# An antibody Fv against S100 calcium binding protein P, substitution by substitution

An arginine projects from a helix of S100 calcium binding protein P of Cynoglossus semilaevis, amid alanines, a tyrosine and several acidic residues. This surface is the site for a designed antibody Fv. All structures here are computed rather than measured, so every effect on binding is a prediction.

Target sequence: MSLSTAMASLMATFDRYAAVEGKKDTLTKLELKNLVENEMPCLIQKAKNSDGLEKLMKDLDRNKDSEVTIEEFLTFVCSLTCVCYKYK

Starting Fv: VH: EVQLLESGPGLVKPSQTLSLTCTVSGGSINSIRYEWSWIRQHPGKGLEWIGYIFGGEYTNYNPSLKSRVAMSVDTSKNQFSLTLSSVTAADTAVYYCARVSVRAGRVDIWGQGTLVTVSS VL: DIQMTQSPSSLSASVGDRVTIACRASQSVSKFLNWYQQKPGKAPKLLIYAASKLQSGVPSRFSGSGSGTDFTLTISSVRPEDFATYFCQQALYPPYTFGQGTKVDIK

Co-folded model of the target and the binder:
């Protein structure tokens, strides 16, 4: 998979979830939680005991209706990827 | 107006490979807004998602068919294709190509469908 | 795989009747639920996406509701052109499975 395709897939993934419940061009934190659980179950399992992942996921549960922009989504994905990379 | 049209043989013998091509007109197959899918409908029955290709290279296949299926894109012809190997009578269906909007994963354009019969 | 079960398998309705079709998923699909209409000899046509959002060009007598595992398609006042088979589809977890269909006959 090329980097160009990987980046396009990130954008398409965001757009897929954003169309369901969030405002135009956003998704809710509940949708983000659903996305993470659906798309990254293996990574979550590997990082299950990480304080970083636990904190990220707790924020999603507390703020379910909050809107997430593409910028915030990419920041979240970056943080999650860094946590998971440690447990590789 | 974007239209999708399936082409390929309507009769395939068991154990052979089914090959279908979808021609996209009125719009480009190069898009980050759409996945290009194949969906089939068995006689008198429901619809089955076969898989999609995205970005001309990323594929996702129904696990039940994954070992037998391949999809590809030919951007110069504005086409995407399906092959299904080792066919049996169970693969007899109407095959649809489809454009799927990445937003909510909805099929917003269907081809007309082509019947493929697997028979001796 | 997520099983999508529609009920009823078929129904008959008079013009002007309110028709409801149920779709149940074997596990939660959130609001990732699409509805399609298919007339005999034709490809399906998208009606509803994201459980309740009306596709452009679809008459407002069609509506969808639900979240999680239980979803409903409603035709508020059935018209003769609504004779068709209706399918739900979950769009959250591959493989993106469809319900078996509900045939609506107009009398």
């Amino acid at each position: 998979m090329s980097l160009s395709t990987a980046m396009a897939s990130l954008m398409a993934t965001f757009d897929r979830y954003a169309a369901v419940e969030g405002k135009k061009d956003t998704l809710t934190k509940l949708e983000l939680k659903n996305l993470v659980e659906n798309e990254m179950p293996c990574l979550i399992q590997k990082a299950k005991n990480s304080d970083g992942l636990e904190k990220l996921m707790k924020d999603l549960d507390r703020n379910k209706d909050s809107e997430v922009t593409i910028e915030e989504f990419l920041t979240f994905v970056c943080s999650l990827t860094c946590v998971c990379y440690k447990y590789k | 107006e974007v239209q999708l049209l399936e082409s390929g043989p309507g009769l395939v013998k068991p154990s052979q490979t089914l090959s279908l091509t979808c021609t996209v007109s009125g719009g480009s197959i190069n898009s980050i807004r759409y996945e290009w899918s194949w969906i089939r409908q068995h006689p008198g029955k429901g619809l089955e998602w076969i898989g999609y290709i995205f970005g001309g290279e990323y594929t996702n296949y129904n696990p039940s068919l994954k070992s037998r299926v391949a999809m590809s894109v030919d951007t110069s012809k504005n086409q995407f294709s399906l092959t299904l190997s080792s066919v049996t009578a169970a693969d007899t269906a109407v095959y649809y190509c489809a454009r799927v909007s990445v937003r909510a994963g909805r099929v917003d354009i269907w081809g007309q469908g082509t019947l493929v019969t697997v028979s001796s | 795989d997520i099983q999508m079960t529609q009920s009823p398998s078929s129904l008959s309705a008079s013009v002007g009747d309110r028709v409801t079709i149920a779709c149940r998923a074997s596990q939660s699909v959130s609001k990732f639920l699409n509805w399609y209409q298919q007339k005999p000899g034709k490809a399906p046509k998208l009606l509803i996406y994201a459980a309740s959002k009306l596709q452009s060009g679809v008459p407002s007598r069609f509506s969808g509701s639900g979240s999680g595992t239980d979803f409903t398609l409603t035709i508020s006042s059935v018209r003769p052109e609504d004779f068709a088979t209706y399918f739900c589809q979950q769009a959250l977890y591959p493989p993106y499975t469809f319900g078996q269909g509900t045939k609506v006959d107009i009398k």

Numbering runs sequentially along each chain, without an antibody numbering scheme. Binder residues are labelled heavy-chain or light-chain, and each mutant is built on, and compared with, the best design so far, called the current lead.

The arginine is target Arg16. In the starting model, light-chain Phe32 and Tyr96 lie against it, and backbone groups in both CDR3 loops hydrogen-bond to it. Heavy-chain CDR2 covers the target's N-terminal end, while the light chain reaches target Val20 and Asn38.

## The rim of the site and the CDR3 loops

Introduced together, heavy-chain Arg103Lys and light-chain Ser30Leu improve the predicted affinity. The lysine still rests against target Asp15 and Ala19 but gives up the arginine's salt bridges to target Asp15 and Asp25. The leucine packs against target Asn34, which serine only grazed. Light-chain Lys31 and Tyr96 lose their packing on target Glu21 and Arg16, respectively. Added nonpolar surface at the rim may outweigh these losses, though neither substitution is tested alone. Both are carried forward.

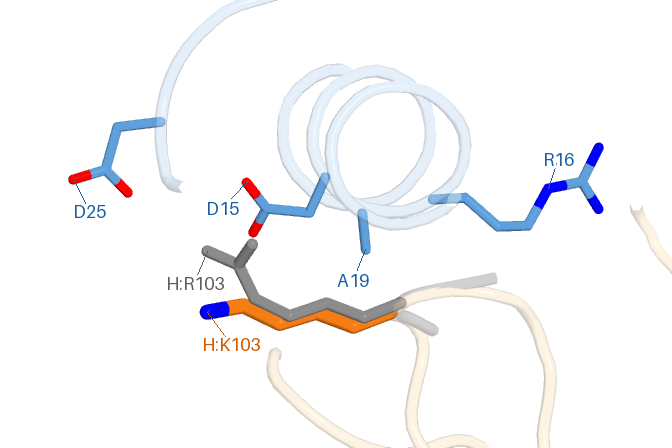
Heavy-chain Arg103Lys near target Asp15, Arg16, Ala19 and Asp25, with the old side chain gray, the new one orange and target residues blue. Each close-up shows one of several predicted models, with close polar atoms joined by dashes; the description keeps to bonds found in a majority of the models.

Once heavy-chain Tyr58Phe and light-chain Tyr96Leu are made, the modelled interaction is severely undermined. In the current lead, the first tyrosine lies against target Met1 and the second skims target Arg16. The mutant has no reliable placement on the target, so the cost of losing a hydroxyl at one site cannot be separated from that of losing the whole ring at the other.

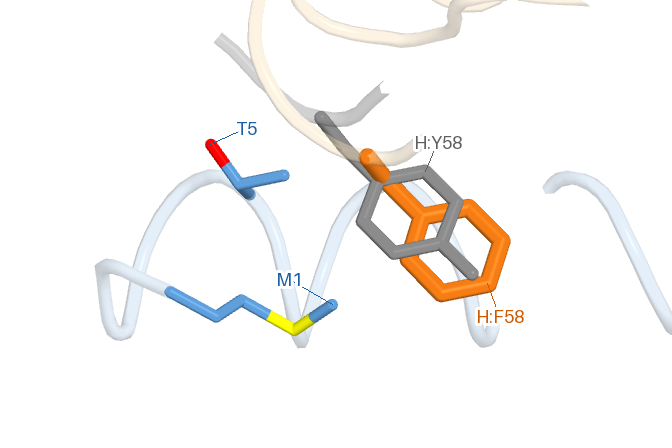
Heavy-chain Tyr58Phe with target Met1 and Thr5.

Light-chain Ala91Asp, Leu92Phe and Tyr93Pro, placed in the current lead, seem unfavorable to predicted binding. The aspartate gains a salt bridge and a backbone hydrogen bond to target Arg16. However, the phenylalanine meets target Asn38 in place of leucine's packing on target Tyr17 and backbone bond to Arg16, and proline loses tyrosine's hold on Asn38. Among other shifts, heavy-chain Glu57 loses hydrogen bonds to target Ser2 and Thr5. The new charge pair apparently cannot pay for this rearrangement.

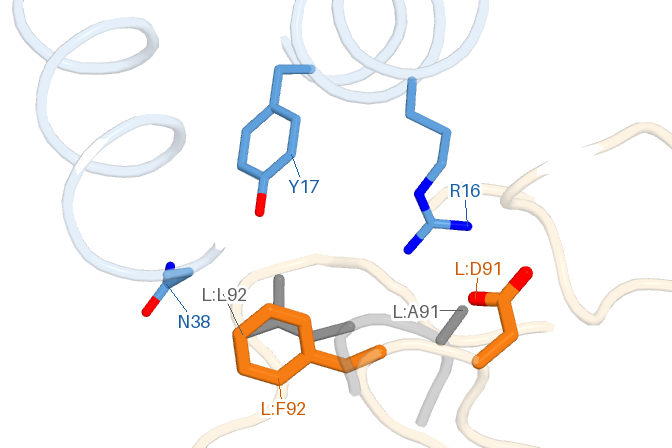
Light-chain Leu92Phe and Ala91Asp with target Arg16, Tyr17 and Asn38.

## The light-chain face, from target Val20 to Asn38

The predicted consequence of light-chain Phe32Met, Ala50Met and Tyr93Leu is greatly weakened binding. In the current lead, the phenylalanine spans target Arg16, Tyr17 and Val20, the alanine sits against Val20, and the tyrosine hydrogen-bonds to target Asn38. No dependable complex emerges. Flexible methionine may replace a flat ring poorly, or crowd a space that suits alanine.

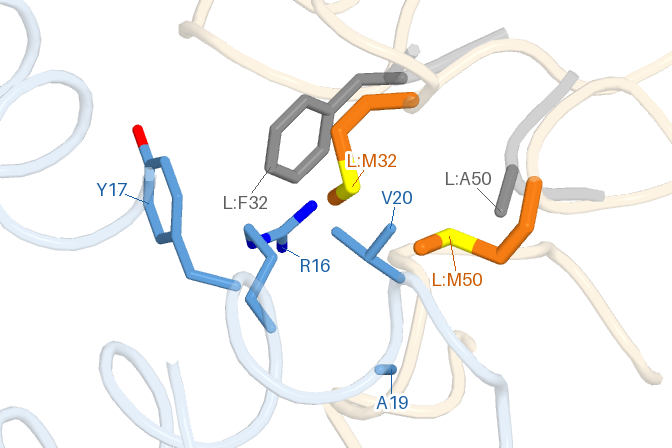
Light-chain Phe32Met and Ala50Met with target Arg16, Tyr17, Ala19 and Val20.

Introduced into the binder, heavy-chain Ala104Gly and light-chain Lys53Asn leave the computed affinity about the same. Glycine, like alanine, only brushes the target helix, and asparagine keeps lysine's hydrogen bond to the backbone of target Ala19. Either polar side chain can donate that bond, which may explain the tolerance. The current lead stays.

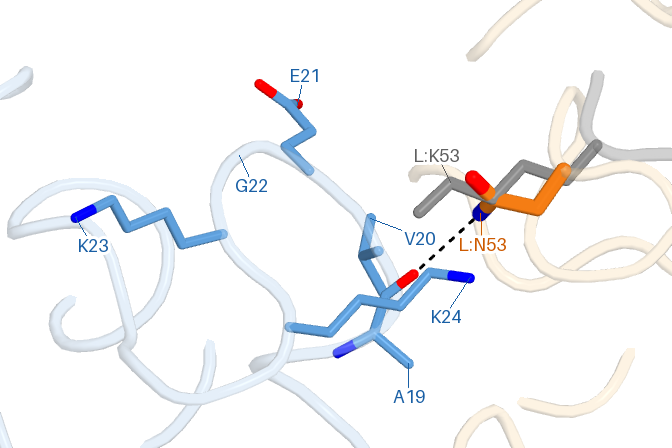
Light-chain Lys53Asn beside the target stretch from Ala19 to Lys24.

With light-chain Phe32Tyr and Leu92Ser in place, the predicted interaction is badly undermined. One substitution adds a hydroxyl to the ring lying across target Arg16, Tyr17 and Val20, and the other removes the leucine that covers Tyr17. Making this patch more polar could be costly, but the mutant's position is too uncertain to confirm it.

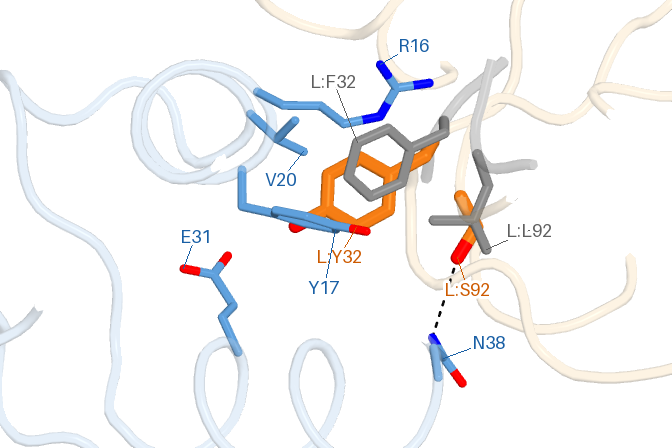
Light-chain Phe32Tyr and Leu92Ser with target Arg16, Tyr17, Val20 and Asn38.

Light-chain Leu30Val, Lys31Val and Tyr93His appear unfavorable to modelled binding. The valine replacing leucine scarcely reaches target Asn34, while the one replacing lysine maintains contact with target Val20. Histidine loses tyrosine's hydrogen bond and packing at target Asn38. Light-chain Leu92 picks up contact there, but light-chain Ala50 comes off Val20. The shorter side chains may leave this edge less well filled.

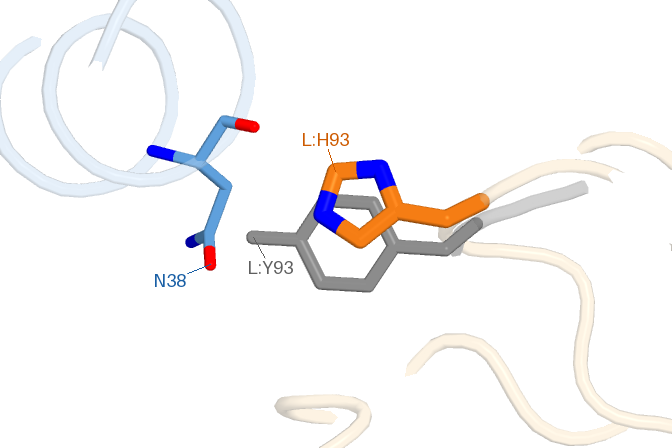
Light-chain Tyr93His with target Asn38.

## Around target Ala12 and Asn34

Heavy-chain Val102Ile with the light-chain reversion Leu30Ser results in much weaker predicted binding. In the current lead, the valine fits against target Ala12 and the leucine against target Asn34. The mutant cannot be placed with confidence. An extra carbon may crowd the first contact, while serine probably gives up the second.

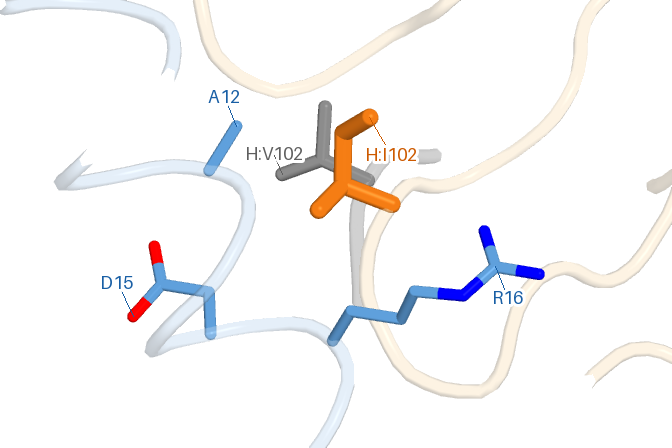
Heavy-chain Val102Ile with target Ala12, Asp15 and Arg16.

Introduced together, heavy-chain Tyr58Trp and Val102Ile and light-chain Tyr93Ile severely compromise the expected affinity. They enlarge the side chains facing target Met1 and Ala12 and remove the tyrosine that hydrogen-bonds to target Asn38. Without a trustworthy structure, the contacts cannot show which matters most.

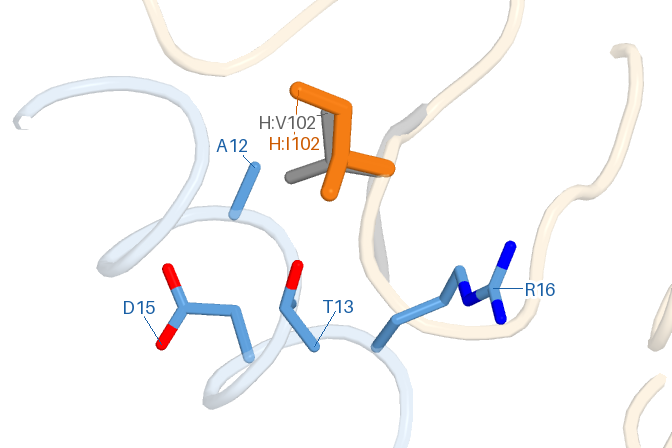
Heavy-chain Val102Ile, laid onto the earlier design's pose, with target Ala12, Thr13, Asp15 and Arg16.

Once heavy-chain Val102His and light-chain Leu30Tyr are made, the computed interaction is greatly weakened. Rings with polar groups replace the aliphatic side chains on target Ala12 and Asn34. A poor steric fit is plausible, although there is no convincing bound arrangement to inspect.

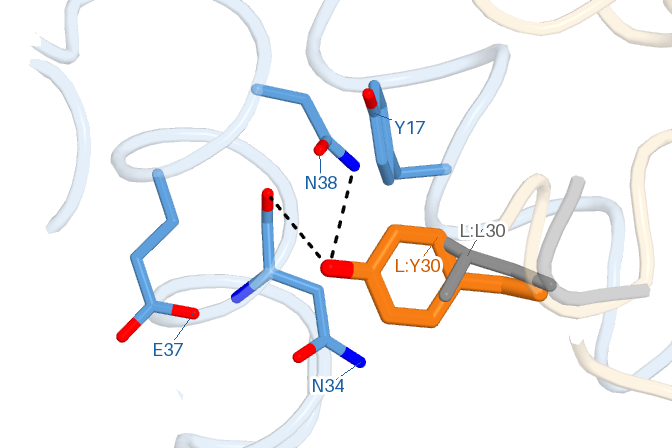
Light-chain Leu30Tyr with target Tyr17, Asn34, Glu37 and Asn38.

## Target Glu21 and the adjoining helix

Light-chain Lys53Asn and Tyr93Lys, placed in the current lead, seem favorable to predicted binding. Both actually lose direct contacts: asparagine drops the hydrogen bond to target Ala19, and lysine only grazes target Asn38. The gains lie nearby, where light-chain Lys31 packs against target Glu21 and forms a salt bridge with it, and light-chain Leu92 settles against Asn38. The loops may seat better as a whole. Light-chain Lys53Asn also appeared in a neutral mutant, but with another partner, so neither substitution earns sole credit. Both join the current lead.

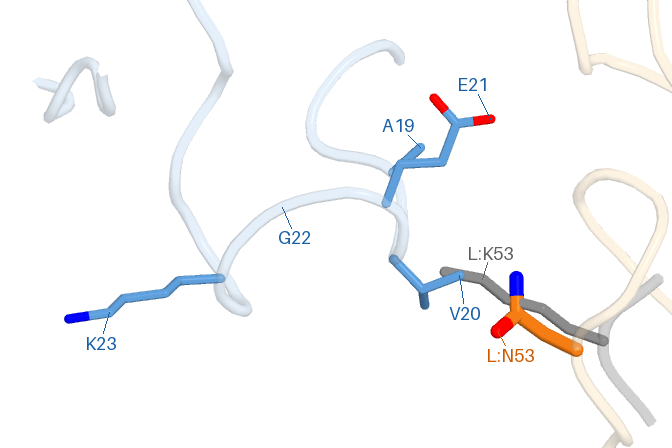
Light-chain Lys53Asn beside the target stretch from Ala19 to Lys23.

The modelled consequence of heavy-chain Val102Ile with light-chain Leu30Ile and Ala91Leu is weakened binding. They keep their respective contacts with target Ala12, Asn34 and Arg16. Heavy-chain Ala104, however, trades its backbone hydrogen bond with Arg16 for packing on target Ala19. Extra bulk may nudge the heavy-chain CDR3 loop out of position.

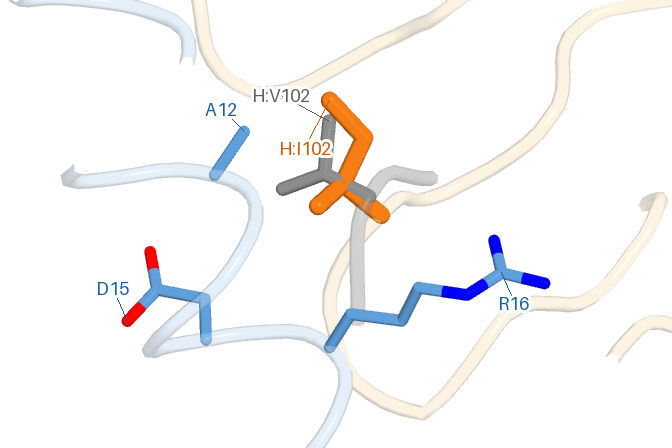
Heavy-chain Val102Ile beside target Ala12, Asp15 and Arg16.

## The heavy-chain face, from the target's N-terminus to Arg16

Introduced into the binder, heavy-chain Tyr58Lys, Ala104Gly and Gly105Met roughly conserve the predicted affinity. Methionine adds packing against target Arg16. Meanwhile, lysine makes only glancing contact with target Met1, the new glycine loses the backbone bond to Arg16, and light-chain Lys31 releases target Glu21. Gain and losses may cancel, and the mutant is not adopted.

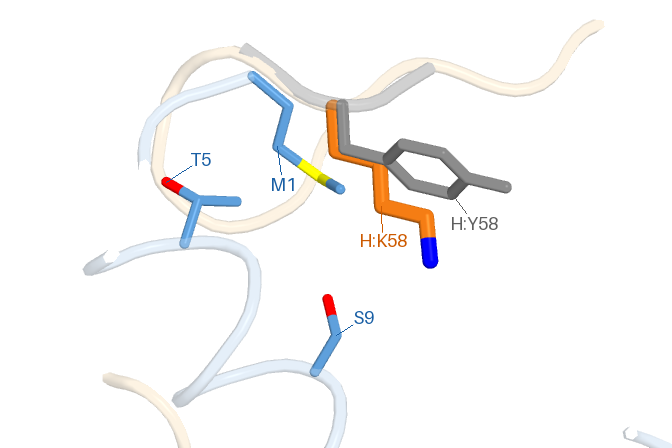
Heavy-chain Tyr58Lys with target Met1, Thr5 and Ser9.

Once heavy-chain Ile29Val, Asn30Ser and Gly55Ala are made, the modelled interaction is strengthened. Alanine packs against target Thr5, which glycine hardly reached, although heavy-chain Ile32 loses contact with target Met11. The other two positions make no steady target contact before or after. A methyl filling a small gap is the simplest reading, but effects on loop shape remain possible. All three substitutions are carried forward.

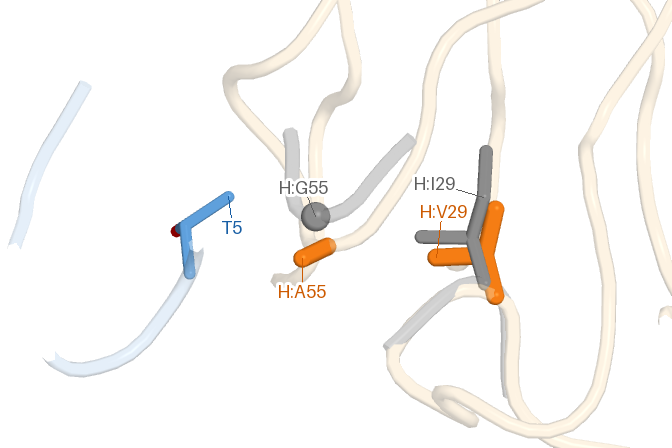
Heavy-chain Gly55Ala and Ile29Val with target Thr5.

Heavy-chain Glu35Lys and Tyr58Gly with light-chain Phe32Leu appear highly unfavorable to computed binding. In the current lead, the glutamate forms a salt bridge with target Arg16, and lysine puts a like charge there instead. Glycine abandons target Met1, while leucine retains Arg16 but loses target Tyr17 and Val20. The backbone bonds around Arg16 also change partners. Repulsion and lost packing probably both contribute.

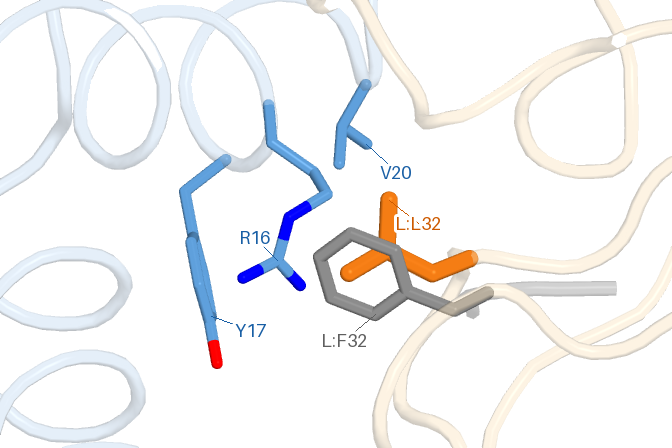
Light-chain Phe32Leu with target Arg16, Tyr17 and Val20.

The expected consequence of heavy-chain Glu57Tyr and Gly105Tyr is far weaker binding. The glutamate hydrogen-bonds to target Ser2 and Thr5 in the current lead, and a carboxylate suits such hydroxyls and the free backbone amides near the start of a helix. The glycine lies just beside target Arg16. No reliable complex is obtained, so broken bonds and crowding are only possible explanations.

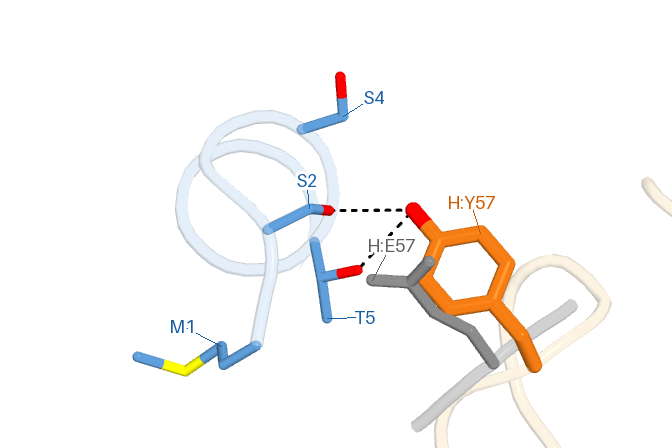
Heavy-chain Glu57Tyr with target Met1, Ser2, Ser4 and Thr5.

Introduced together, heavy-chain Glu35Tyr and Val102Ile compromise the predicted affinity. Tyrosine forfeits the salt bridge to target Arg16 and merely brushes target Ala12. Isoleucine packs against both, and light-chain Leu92 gains a backbone bond to Arg16, but these additions apparently do not make up for the lost charge pair.

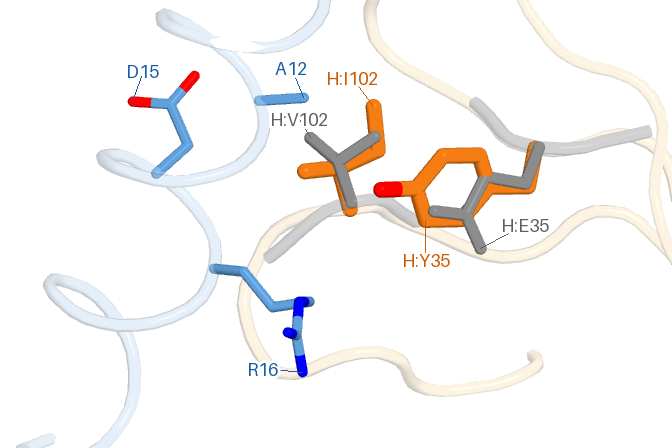
Heavy-chain Val102Ile and Glu35Tyr with target Ala12, Asp15 and Arg16.

## The interface as a whole

The best design combines heavy-chain Ile29Val, Asn30Ser, Gly55Ala and Arg103Lys with light-chain Ser30Leu, Lys53Asn and Tyr93Lys. Its predicted binding is far better than that of the starting Fv, and its interface is modelled with moderate confidence.

Final Fv: VH: EVQLLESGPGLVKPSQTLSLTCTVSGGSVSSIRYEWSWIRQHPGKGLEWIGYIFAGEYTNYNPSLKSRVAMSVDTSKNQFSLTLSSVTAADTAVYYCARVSVKAGRVDIWGQGTLVTVSS VL: DIQMTQSPSSLSASVGDRVTIACRASQSVLKFLNWYQQKPGKAPKLLIYAASNLQSGVPSRFSGSGSGTDFTLTISSVRPEDFATYFCQQALKPPYTFGQGTKVDIK

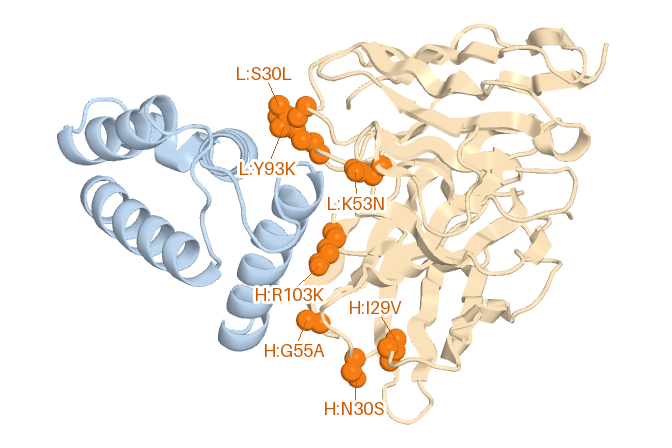
The final complex, with the target pale blue, the binder pale orange and side chains that differ from the start as orange spheres.

The predictions favor a binder organized around target Arg16, with an acid at heavy-chain 35, backbone hydrogen bonds from both CDR3 loops, and aromatic rings at light-chain 32 and 96. Toward the target's N-terminus, the best design keeps heavy-chain Phe54 against the helix, a carboxylate at heavy-chain 57 for target Ser2 and Thr5, and a small alanine at heavy-chain 55. Compact nonpolar contacts complete the fit: heavy-chain Val102 on target Ala12, light-chain Ala50 on target Val20 and light-chain Leu30 on target Asn34.

The starting salt bridges of heavy-chain 103 and hydrogen bonds of light-chain 53 and 93 appear dispensable. The models disfavor removing or reversing the charge at heavy-chain 35, enlarging heavy-chain Val102 and replacing light-chain Phe32, even conservatively. Every mutant combines substitutions, so these preferences are inferred from recurring patterns.